Interviewer: The target is SirA, the sporulation inhibitor of replication protein from Bacillales.

Target sequence: MIVKELYMDCFRYEESSLAHYIYHLLAEKKISLEDNFSIKDLDRADHQKVKELIQNNVLGFHKVSIFSLKMNQKDFVFIFAANDREAIQFYTNTFHQNPLNCHEYSLDYQLDRGNGVIAFRDMRKEFKSFPAIAGFCERER

Starting minibinder: DRMTEEEAIEILRNFLRNFGPEISEELLRQFLNFLRKKFQKRPGESFRVVFAKGMYIEFFPDGSLRVVVKIPTPEMLRGFIKFFVMFKLQ

Predicted complex (target, then binder):
């Protein structure tokens, strides 16, 4: 796979972490856009610098993450939001109660919706605006 | 159908050779352990990590795996890289 294609795909699919890895490797001249990408190229990166680039969102990604908010002893709601503060605010405005906790999940965390397995990243494409309720879950025994 | 970790690693290495990159068996073992810890919903239940259409790893409570990799596609490599980056950044 050509580095340029992989890099462009990161923006199309909002893959911030990989995009910042490639950005760093390009800026350090470890790879070029015309090269074939190798997974071993990731080891040539300064991981701490990449983490800083991601934290600072240097490439300007829209940051919509997925959060699990505990409603009571057994019920959870998943909310798409930019950060935990926004998720909690949206929850409180919607349900008129504070959640018992709030945990960020990976957008690549996958759920069985009865008709198949879907990642939150793909589910996110079904929504036109954020914050939004992705779904409800009940803890099983 | 179900296989050992060593068998799963060999399948993944063969898949990766279709795209030119090669990573060590030890690093792949660490990656599989990362996936198990990150995505396990419940002790005692199996779960799947889906990289793309036609490619997934199913993790079983007894430590065995099921690896499905159909005809290799660029989407499968992108899916693999996405999860591998999560592992490198942990």
């Amino acid at each position: 796979m050509i580095v340029k294609e992989l890099y462009m795909d990161c923006f199309r699919y909002e893959e911030s972490s990989l995009a910042h890895y490639i950005y760093h490797l390009l800026a350090e001249k470890k790879i070029s856009l015309e090269d074939n990408f190798s997974i071993k190229d990731l080891d040539r990166a300064d991981h701490q610098k990449v983490k800083e680039l991601i934290q600072n969102n240097v490439l300007g990604f829209h940051k919509v993450s997925i959060f699990s908010l505990k409603m009571n002893q057994k019920d959870f709601v998943f909310i798409f939001a930019a950060n935990d503060r926004e998720a909690i605010q949206f929850y409180t405005n919607t349900f008129h109660q504070n959640p018992l906790n709030c945990h960020e999940y990976s957008l690549d965390y996958q759920l069985d919706r009865g008709n198949g397995v879907i990642a939150f990243r793909d589910m996110r494409k079904e929504f036109k605006s954020f914050p939004a309720i992705a779904g409800f879950c009940e803890r099983e025994r | 159908d179900r296989m050992t970790e060593e068998e799963a690693i060999e399948i993944l290495r063969n898949f990766l050779r279709n795209f030119g990159p090669e990573i060590s068996e030890e690093l792949l073992r660490q990656f599989l352990n990362f996936l198990r810890k990150k995505f396990q919903k419940r002790p005692g239940e199996s779960f799947r990590v889906v990289f793309a259409k036609g490619m997934y790893i199913e993790f079983f409570p007894d430590g065995s795996l099921r690896v499905v990799v159909k005809i290799p596609t660029p989407e499968m490599l992108r899916g693999f890289i996405k999860f591998f980056v999560m592992f490198k950044l942990q």

Designer: All structures and outcomes here come from computation, not from laboratory measurement.

Interviewer: The first candidate is Arg42Lys, in a binder loop. The arginine lies against target Glu140 and forms a salt bridge with it. What happens?

Designer: The substitution is predicted to be tolerated, with no gain, so the starting sequence remains the working design. Lysine only grazes target Arg139 and Glu140, while binder Lys88 gains a backbone hydrogen bond with target His47. The original bridge seems dispensable.

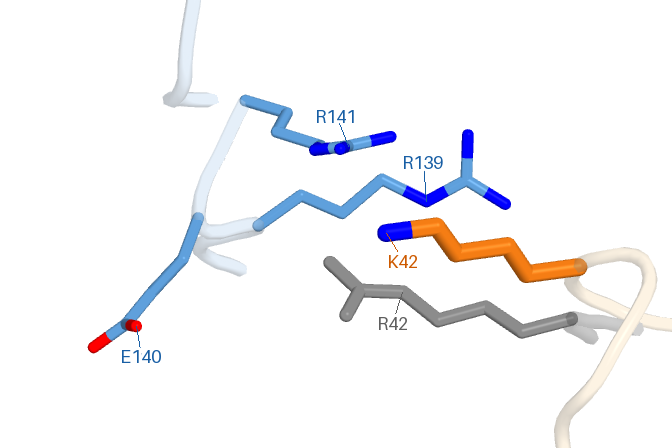
Arg42Lys beside target Arg139, Glu140 and Arg141, with the old side chain gray, the new one orange and target residues blue. Only one of the repeated predictions is pictured each time, with dashes for its possible hydrogen bonds; the text goes by what most predictions agree on, which may be fewer bonds.

Interviewer: What about Glu22Gln, at a loop position that just brushes target Lys40?

Designer: It is predicted to diminish binding. No reliable bound structure emerges, and so faint a contact hardly explains the loss.

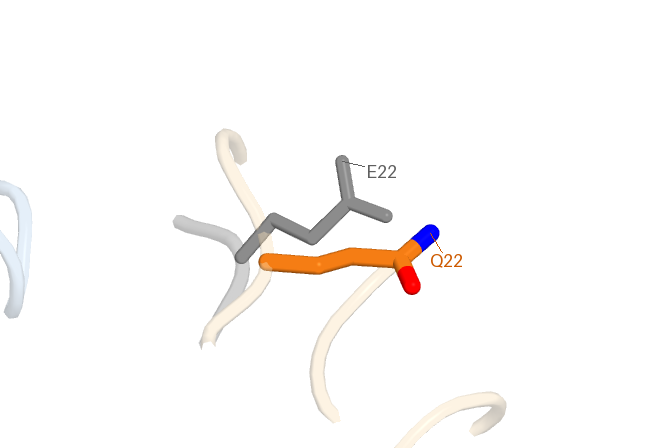
Glu22Gln, with no target residue near enough to draw.

Interviewer: Val85Met changes the binder's third helix, where valine nestles among target Ser17, Leu18, Tyr21 and Leu42.

Designer: That candidate comes out behind in the prediction. Its placement on the target is uncertain, but the longer methionine may overfill a space suited to compact valine.

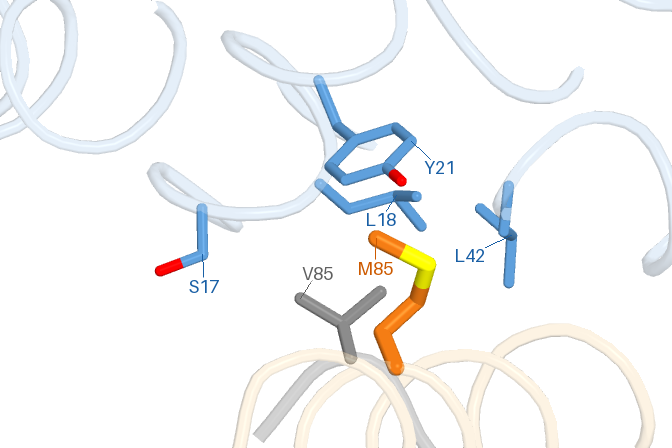
Val85Met among target Ser17, Leu18, Tyr21 and Leu42.

Interviewer: And Val50Leu, in the binder's first strand? The valine rests on target Gln110 and makes a backbone hydrogen bond to it.

Designer: The prediction comes out level, and valine stays. Leucine keeps the hydrogen bond and leans on target Val117 instead, apparently trading one contact for a comparable one.

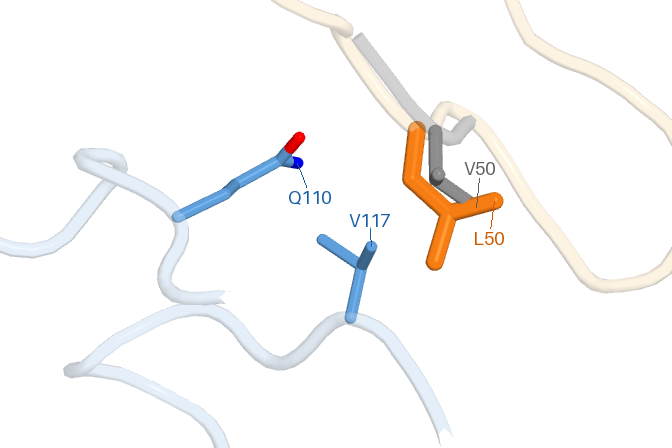
Val50Leu beside target Gln110 and Val117.

Interviewer: Lys38Leu replaces a lysine in the second helix that lightly touches target Ser106.

Designer: It is predicted to destabilize the complex. There is no dependable structure to explain why, though a greasy side chain may be unwelcome where lysine could face water.

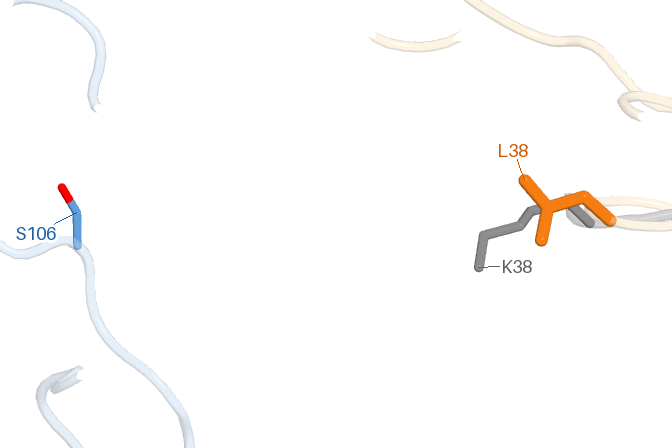
Lys38Leu near target Ser106.

Interviewer: How does Lys88Leu fare? This third-helix lysine forms a salt bridge with target Asp43.

Designer: It is predicted to be tolerated, but is not carried forward. Leucine settles against target Tyr21, Leu42 and His47. Elsewhere the binder gains contacts with target Ser38 and Ile39 and loses packing on Tyr109 and Gln110. The gains and losses plausibly cancel.

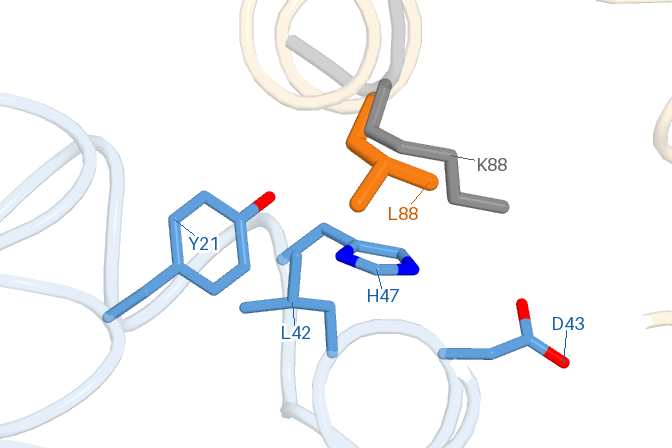
Lys88Leu with target Tyr21, Leu42, Asp43 and His47.

Interviewer: Phe83Asn removes a third-helix ring that only just reaches target Asp108 and Gln110.

Designer: Binding is predicted to diminish, with no trustworthy arrangement of the complex. Those slight contacts explain little. Perhaps the ring supports the binder's own fold, or asparagine suits the helix poorly.

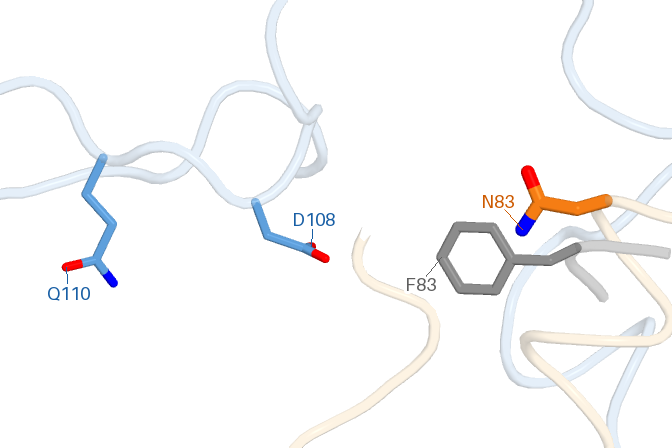
Phe83Asn near target Asp108 and Gln110.

Interviewer: Suppose Lys88Leu comes with Pro21Met. Besides the lysine paired with target Asp43, this replaces a loop proline skimming target Ser38 and Ile39.

Designer: Together they are predicted to be damaging, and the binder cannot be placed confidently. Since Lys88Leu alone is neutral, adding methionine seems unfavorable in this particular combination.

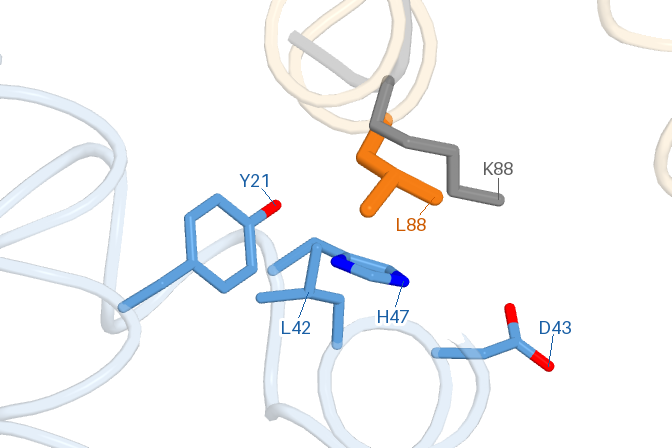
Lys88Leu, one of the pair, beside target Tyr21, Leu42, Asp43 and His47.

Interviewer: What of Lys82Glu with Lys88Ile? Lys82, also in the third helix, lies against target Glu15 and Asp108 and forms a salt bridge with the latter, as Lys88 does with Asp43.

Designer: The pair comes out behind in the prediction, without a convincing bound structure. Glutamate would probably be repelled by the two acidic target residues, although neither substitution is assessed alone.

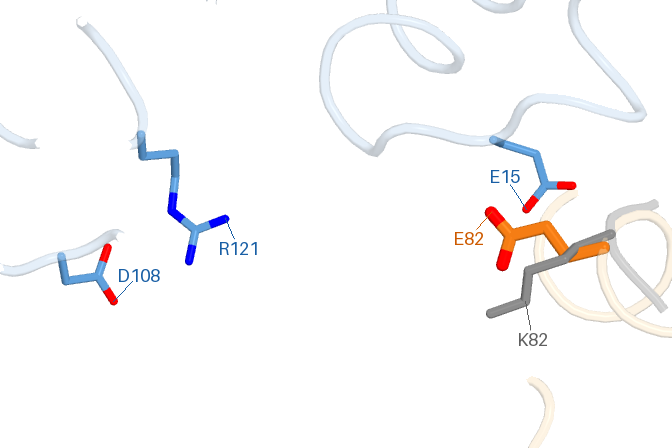
Lys82Glu with target Glu15, Asp108 and Arg121.

Interviewer: Now Pro21Met joins Glu22Trp. The old loop residues make only glancing contact, proline with target Ser38 and Ile39, and glutamate with Lys40.

Designer: The predicted effect is neutral, so neither is kept. Methionine rests on target Ile39 and tryptophan on Lys40. That extra packing may merely offset what is lost with the original residues.

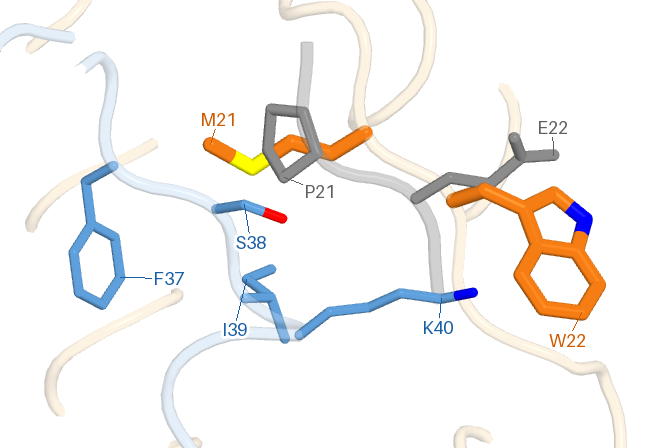
Pro21Met and Glu22Trp beside target Phe37, Ser38, Ile39 and Lys40.

Interviewer: Lys82Arg changes the lysine that touches target Glu15 and pairs with Asp108. What is the result?

Designer: It is predicted to boost binding, and this candidate becomes the working design. Arginine forms salt bridges with target Glu15, Asp108 and Asp122. Its broad charged tip probably serves this acidic cluster better, despite sitting near positive target Arg121. Binder Val50 meanwhile loses its packing on target Gln110.

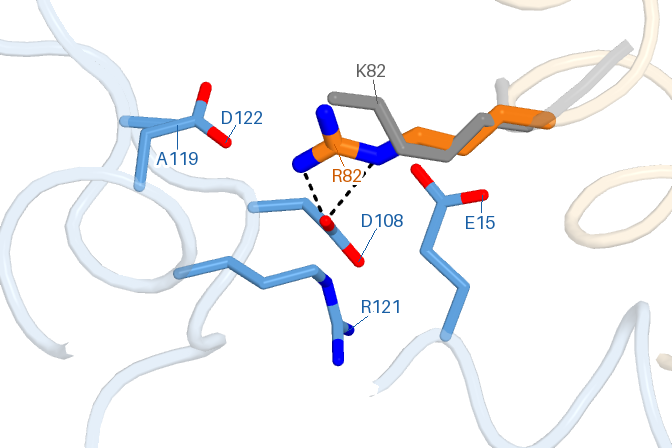
Lys82Arg among target Glu15, Asp108, Ala119, Arg121 and Asp122.

Interviewer: Next is Pro21Met with Ile81Leu. The proline now rests on target Ser38, and the third-helix isoleucine on target Leu18 and Phe37.

Designer: This candidate comes out far ahead in the prediction, and both substitutions enter the working design. Methionine covers target Phe37 and Ile39, while leucine keeps Leu18 and Phe37 and adds Leu6. Binder Phe19 gains a hydrogen bond between its backbone and that of target Met1, and binder Leu89 gains packing on target His47 and a backbone hydrogen bond to Lys51. Some packing elsewhere goes, as does a close approach between binder Arg42 and target Arg139. A better fit to the hydrophobic patch is the likely reason, but neither substitution can be credited alone, and the earlier pairs containing Pro21Met bring no gain.

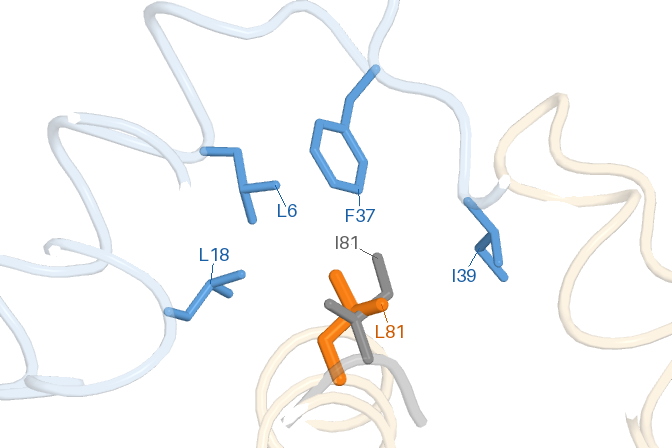
Ile81Leu with target Leu6, Leu18, Phe37 and Ile39.

Interviewer: How about Ile23Lys with Leu89Ala? The loop isoleucine lies on target Ile39. The leucine, at the end of the third helix, sits among target Tyr21, His47, Val50 and Lys51.

Designer: They are predicted to destabilize the complex severely, and its geometry becomes uncertain. Lysine would put a charge against a hydrophobic residue, and alanine would leave a pocket mostly empty. Either or both could be responsible.

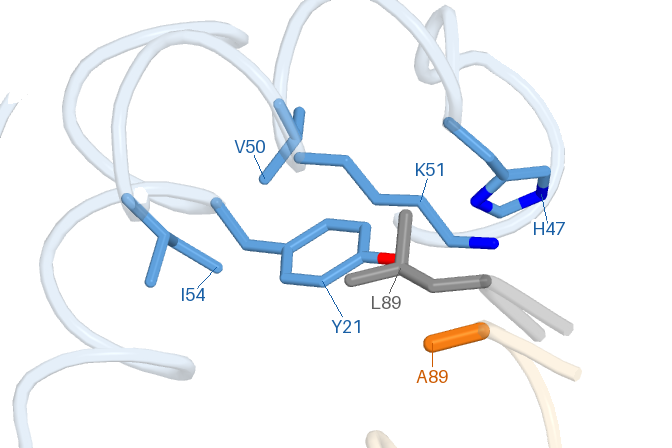
Leu89Ala with target Tyr21, His47, Val50, Lys51 and Ile54.

Interviewer: Phe83Gln with Leu89Glu changes that same leucine, plus a phenylalanine that now has no consistent target contact.

Designer: Binding is predicted to diminish greatly. The binder shifts, bringing its Leu81 onto target Ile39 and its Val85 onto Leu42. Glutamine makes no lasting contact, and glutamate merely brushes target Tyr21, Lys51 and Ile54. A charge probably suits this largely hydrophobic pocket poorly, though losing Phe83 may also contribute.

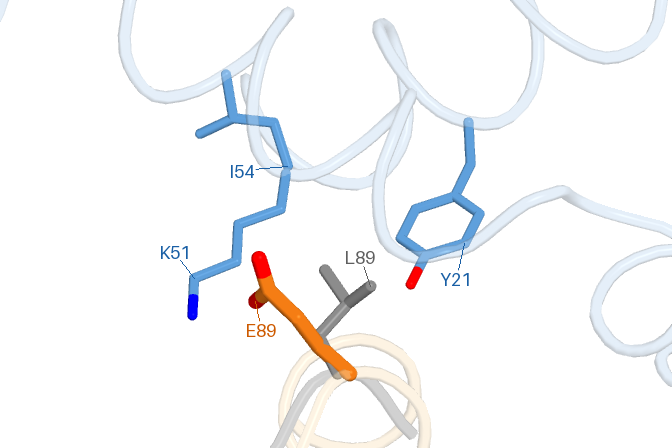
Leu89Glu near target Tyr21, Lys51 and Ile54, with the old binder superimposed on the new pose.

Interviewer: And Phe84Leu? This third-helix ring presses against target Ile39 and Leu42.

Designer: The substitution is predicted to be advantageous and joins the working design. Leucine touches the same two residues, and binder Lys88 gains a backbone hydrogen bond to target His47. The smaller side chain may let the helix seat more comfortably.

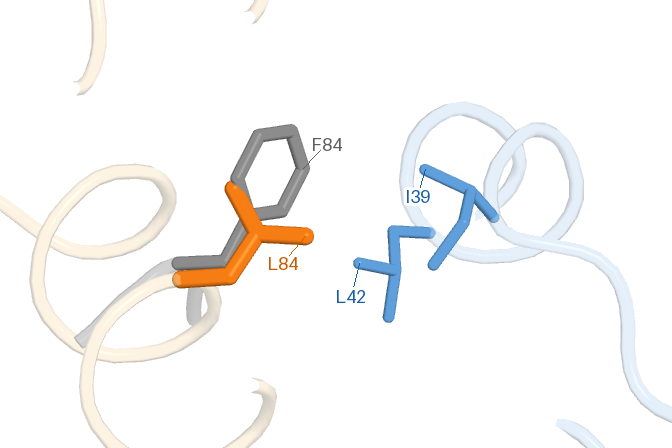
Phe84Leu beside target Ile39 and Leu42.

Interviewer: Val50Ala shortens the binder strand residue that makes a backbone hydrogen bond to target Gln110.

Designer: It is predicted to be tolerated, and valine is retained. The hydrogen bond persists, as it does with leucine, suggesting that the backbone matters more here than side-chain size.

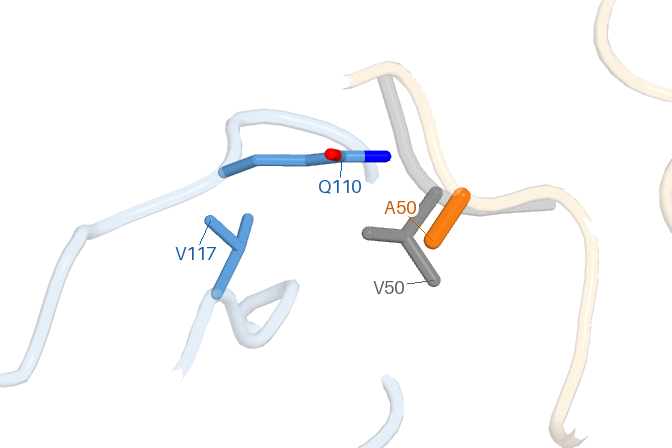
Val50Ala beside target Gln110 and Val117.

Interviewer: Consider Leu89Ala with Gln90Asp. The leucine occupies its pocket by target Tyr21, His47, Val50 and Lys51, and the terminal glutamine grazes Lys51.

Designer: That combination is predicted to be damaging. Alanine scarcely reaches target Tyr21 and Lys51, aspartate finds no stable partner, and binder Lys88 loses its hydrogen bond to target His47. New packing on target Ile39 and Leu42 apparently fails to compensate. Every candidate lacking Leu89 falls behind, which points to that leucine, although each carries a second substitution.

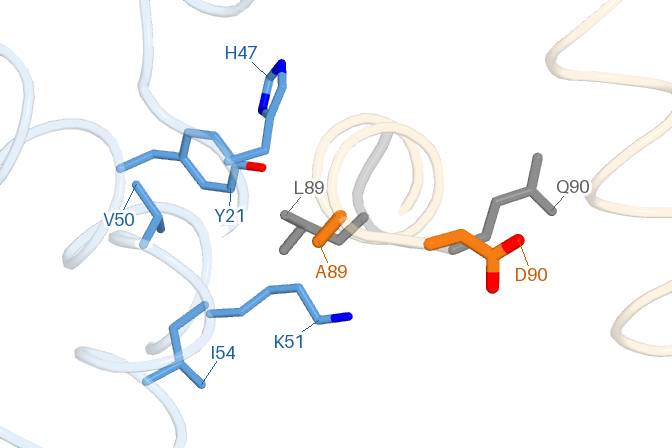
Leu89Ala and Gln90Asp with target Tyr21, His47, Val50, Lys51 and Ile54.

Interviewer: What happens with Arg29Tyr and Lys41Ser? The second-helix arginine has no regular target contact, and the loop lysine lightly touches target Gln110.

Designer: Predicted binding is about the same, so the working design stands. Neither new residue engages the target consistently, which suggests that both positions are peripheral.

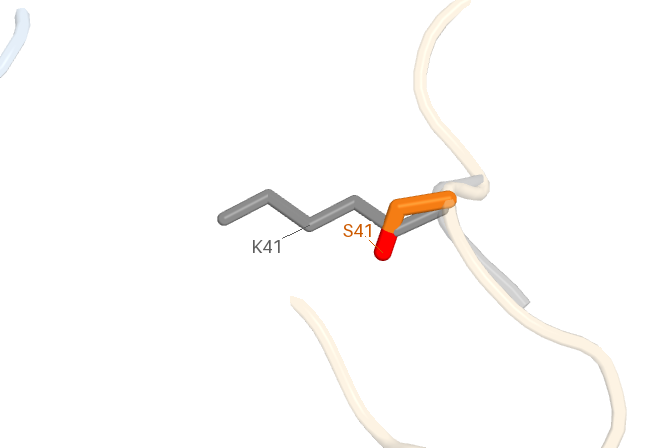
Lys41Ser, with the old binder superimposed on the new pose and no target residue near enough to draw.

Interviewer: Ile71Gly removes a loop side chain with no persistent target contact.

Designer: It comes out even in the prediction and is not adopted. Glycine likewise stays clear of the target, though binder Lys41 gains packing on target Tyr109. The interface seems not to depend on this side chain.

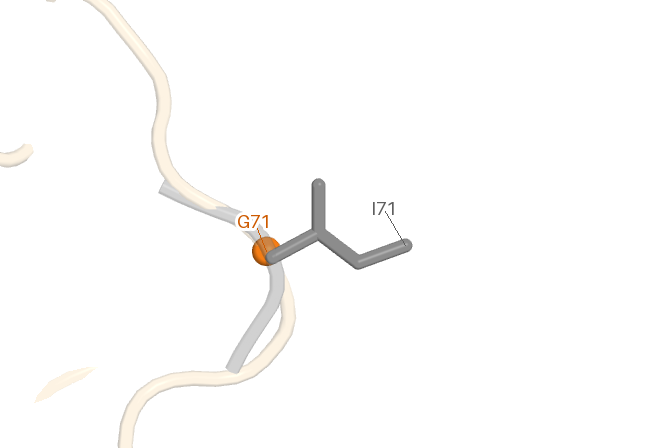
Ile71Gly, with no target residue close enough to show.

Interviewer: Which design is best overall?

Designer: The one carrying Pro21Met, Ile81Leu, Lys82Arg and Phe84Leu. It comes out far ahead of the start in the prediction, with a confidently modelled interface.

Final minibinder: DRMTEEEAIEILRNFLRNFGMEISEELLRQFLNFLRKKFQKRPGESFRVVFAKGMYIEFFPDGSLRVVVKIPTPEMLRGFLRFLVMFKLQ

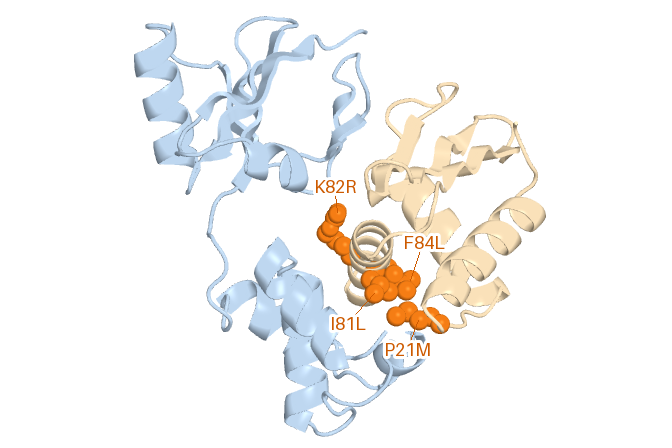
The whole final complex, with the target pale blue, the binder pale orange and side chains that differ from the start as orange spheres.

Interviewer: So what does SirA want from a binder?

Designer: The predictions favor an interface carried mainly by the binder's third helix, with moderately sized hydrophobic side chains. Leu81 meets target Leu6, Leu18 and Phe37, and Leu84 meets target Ile39 and Leu42. Compact Val85 fits by target Ser17 and Tyr21, while Leu89 fills the pocket at target Tyr21, His47, Val50 and Lys51. From the binder's loop, Met21 and Ile23 extend the cover over target Ile39, though methionine is favored only alongside Leu81.

Around that core, they favor positive residues facing the target's acids, especially Arg82 at target Glu15 and Asp108. Binder Arg78 pairs with target Asp9, and Lys88 with target Asp43, although leucine is tolerated at 88. Binder position 50 contributes a backbone hydrogen bond, and positions 29, 41, 42 and 71 accept the changes tried.

They disfavor methionine at binder position 85 and, judging from paired substitutions, an acid at 82, lysine at 23, or a small or acidic residue at 89. Light contact does not guarantee freedom to substitute, since Glu22Gln, Lys38Leu and Phe83Asn are each predicted to diminish binding.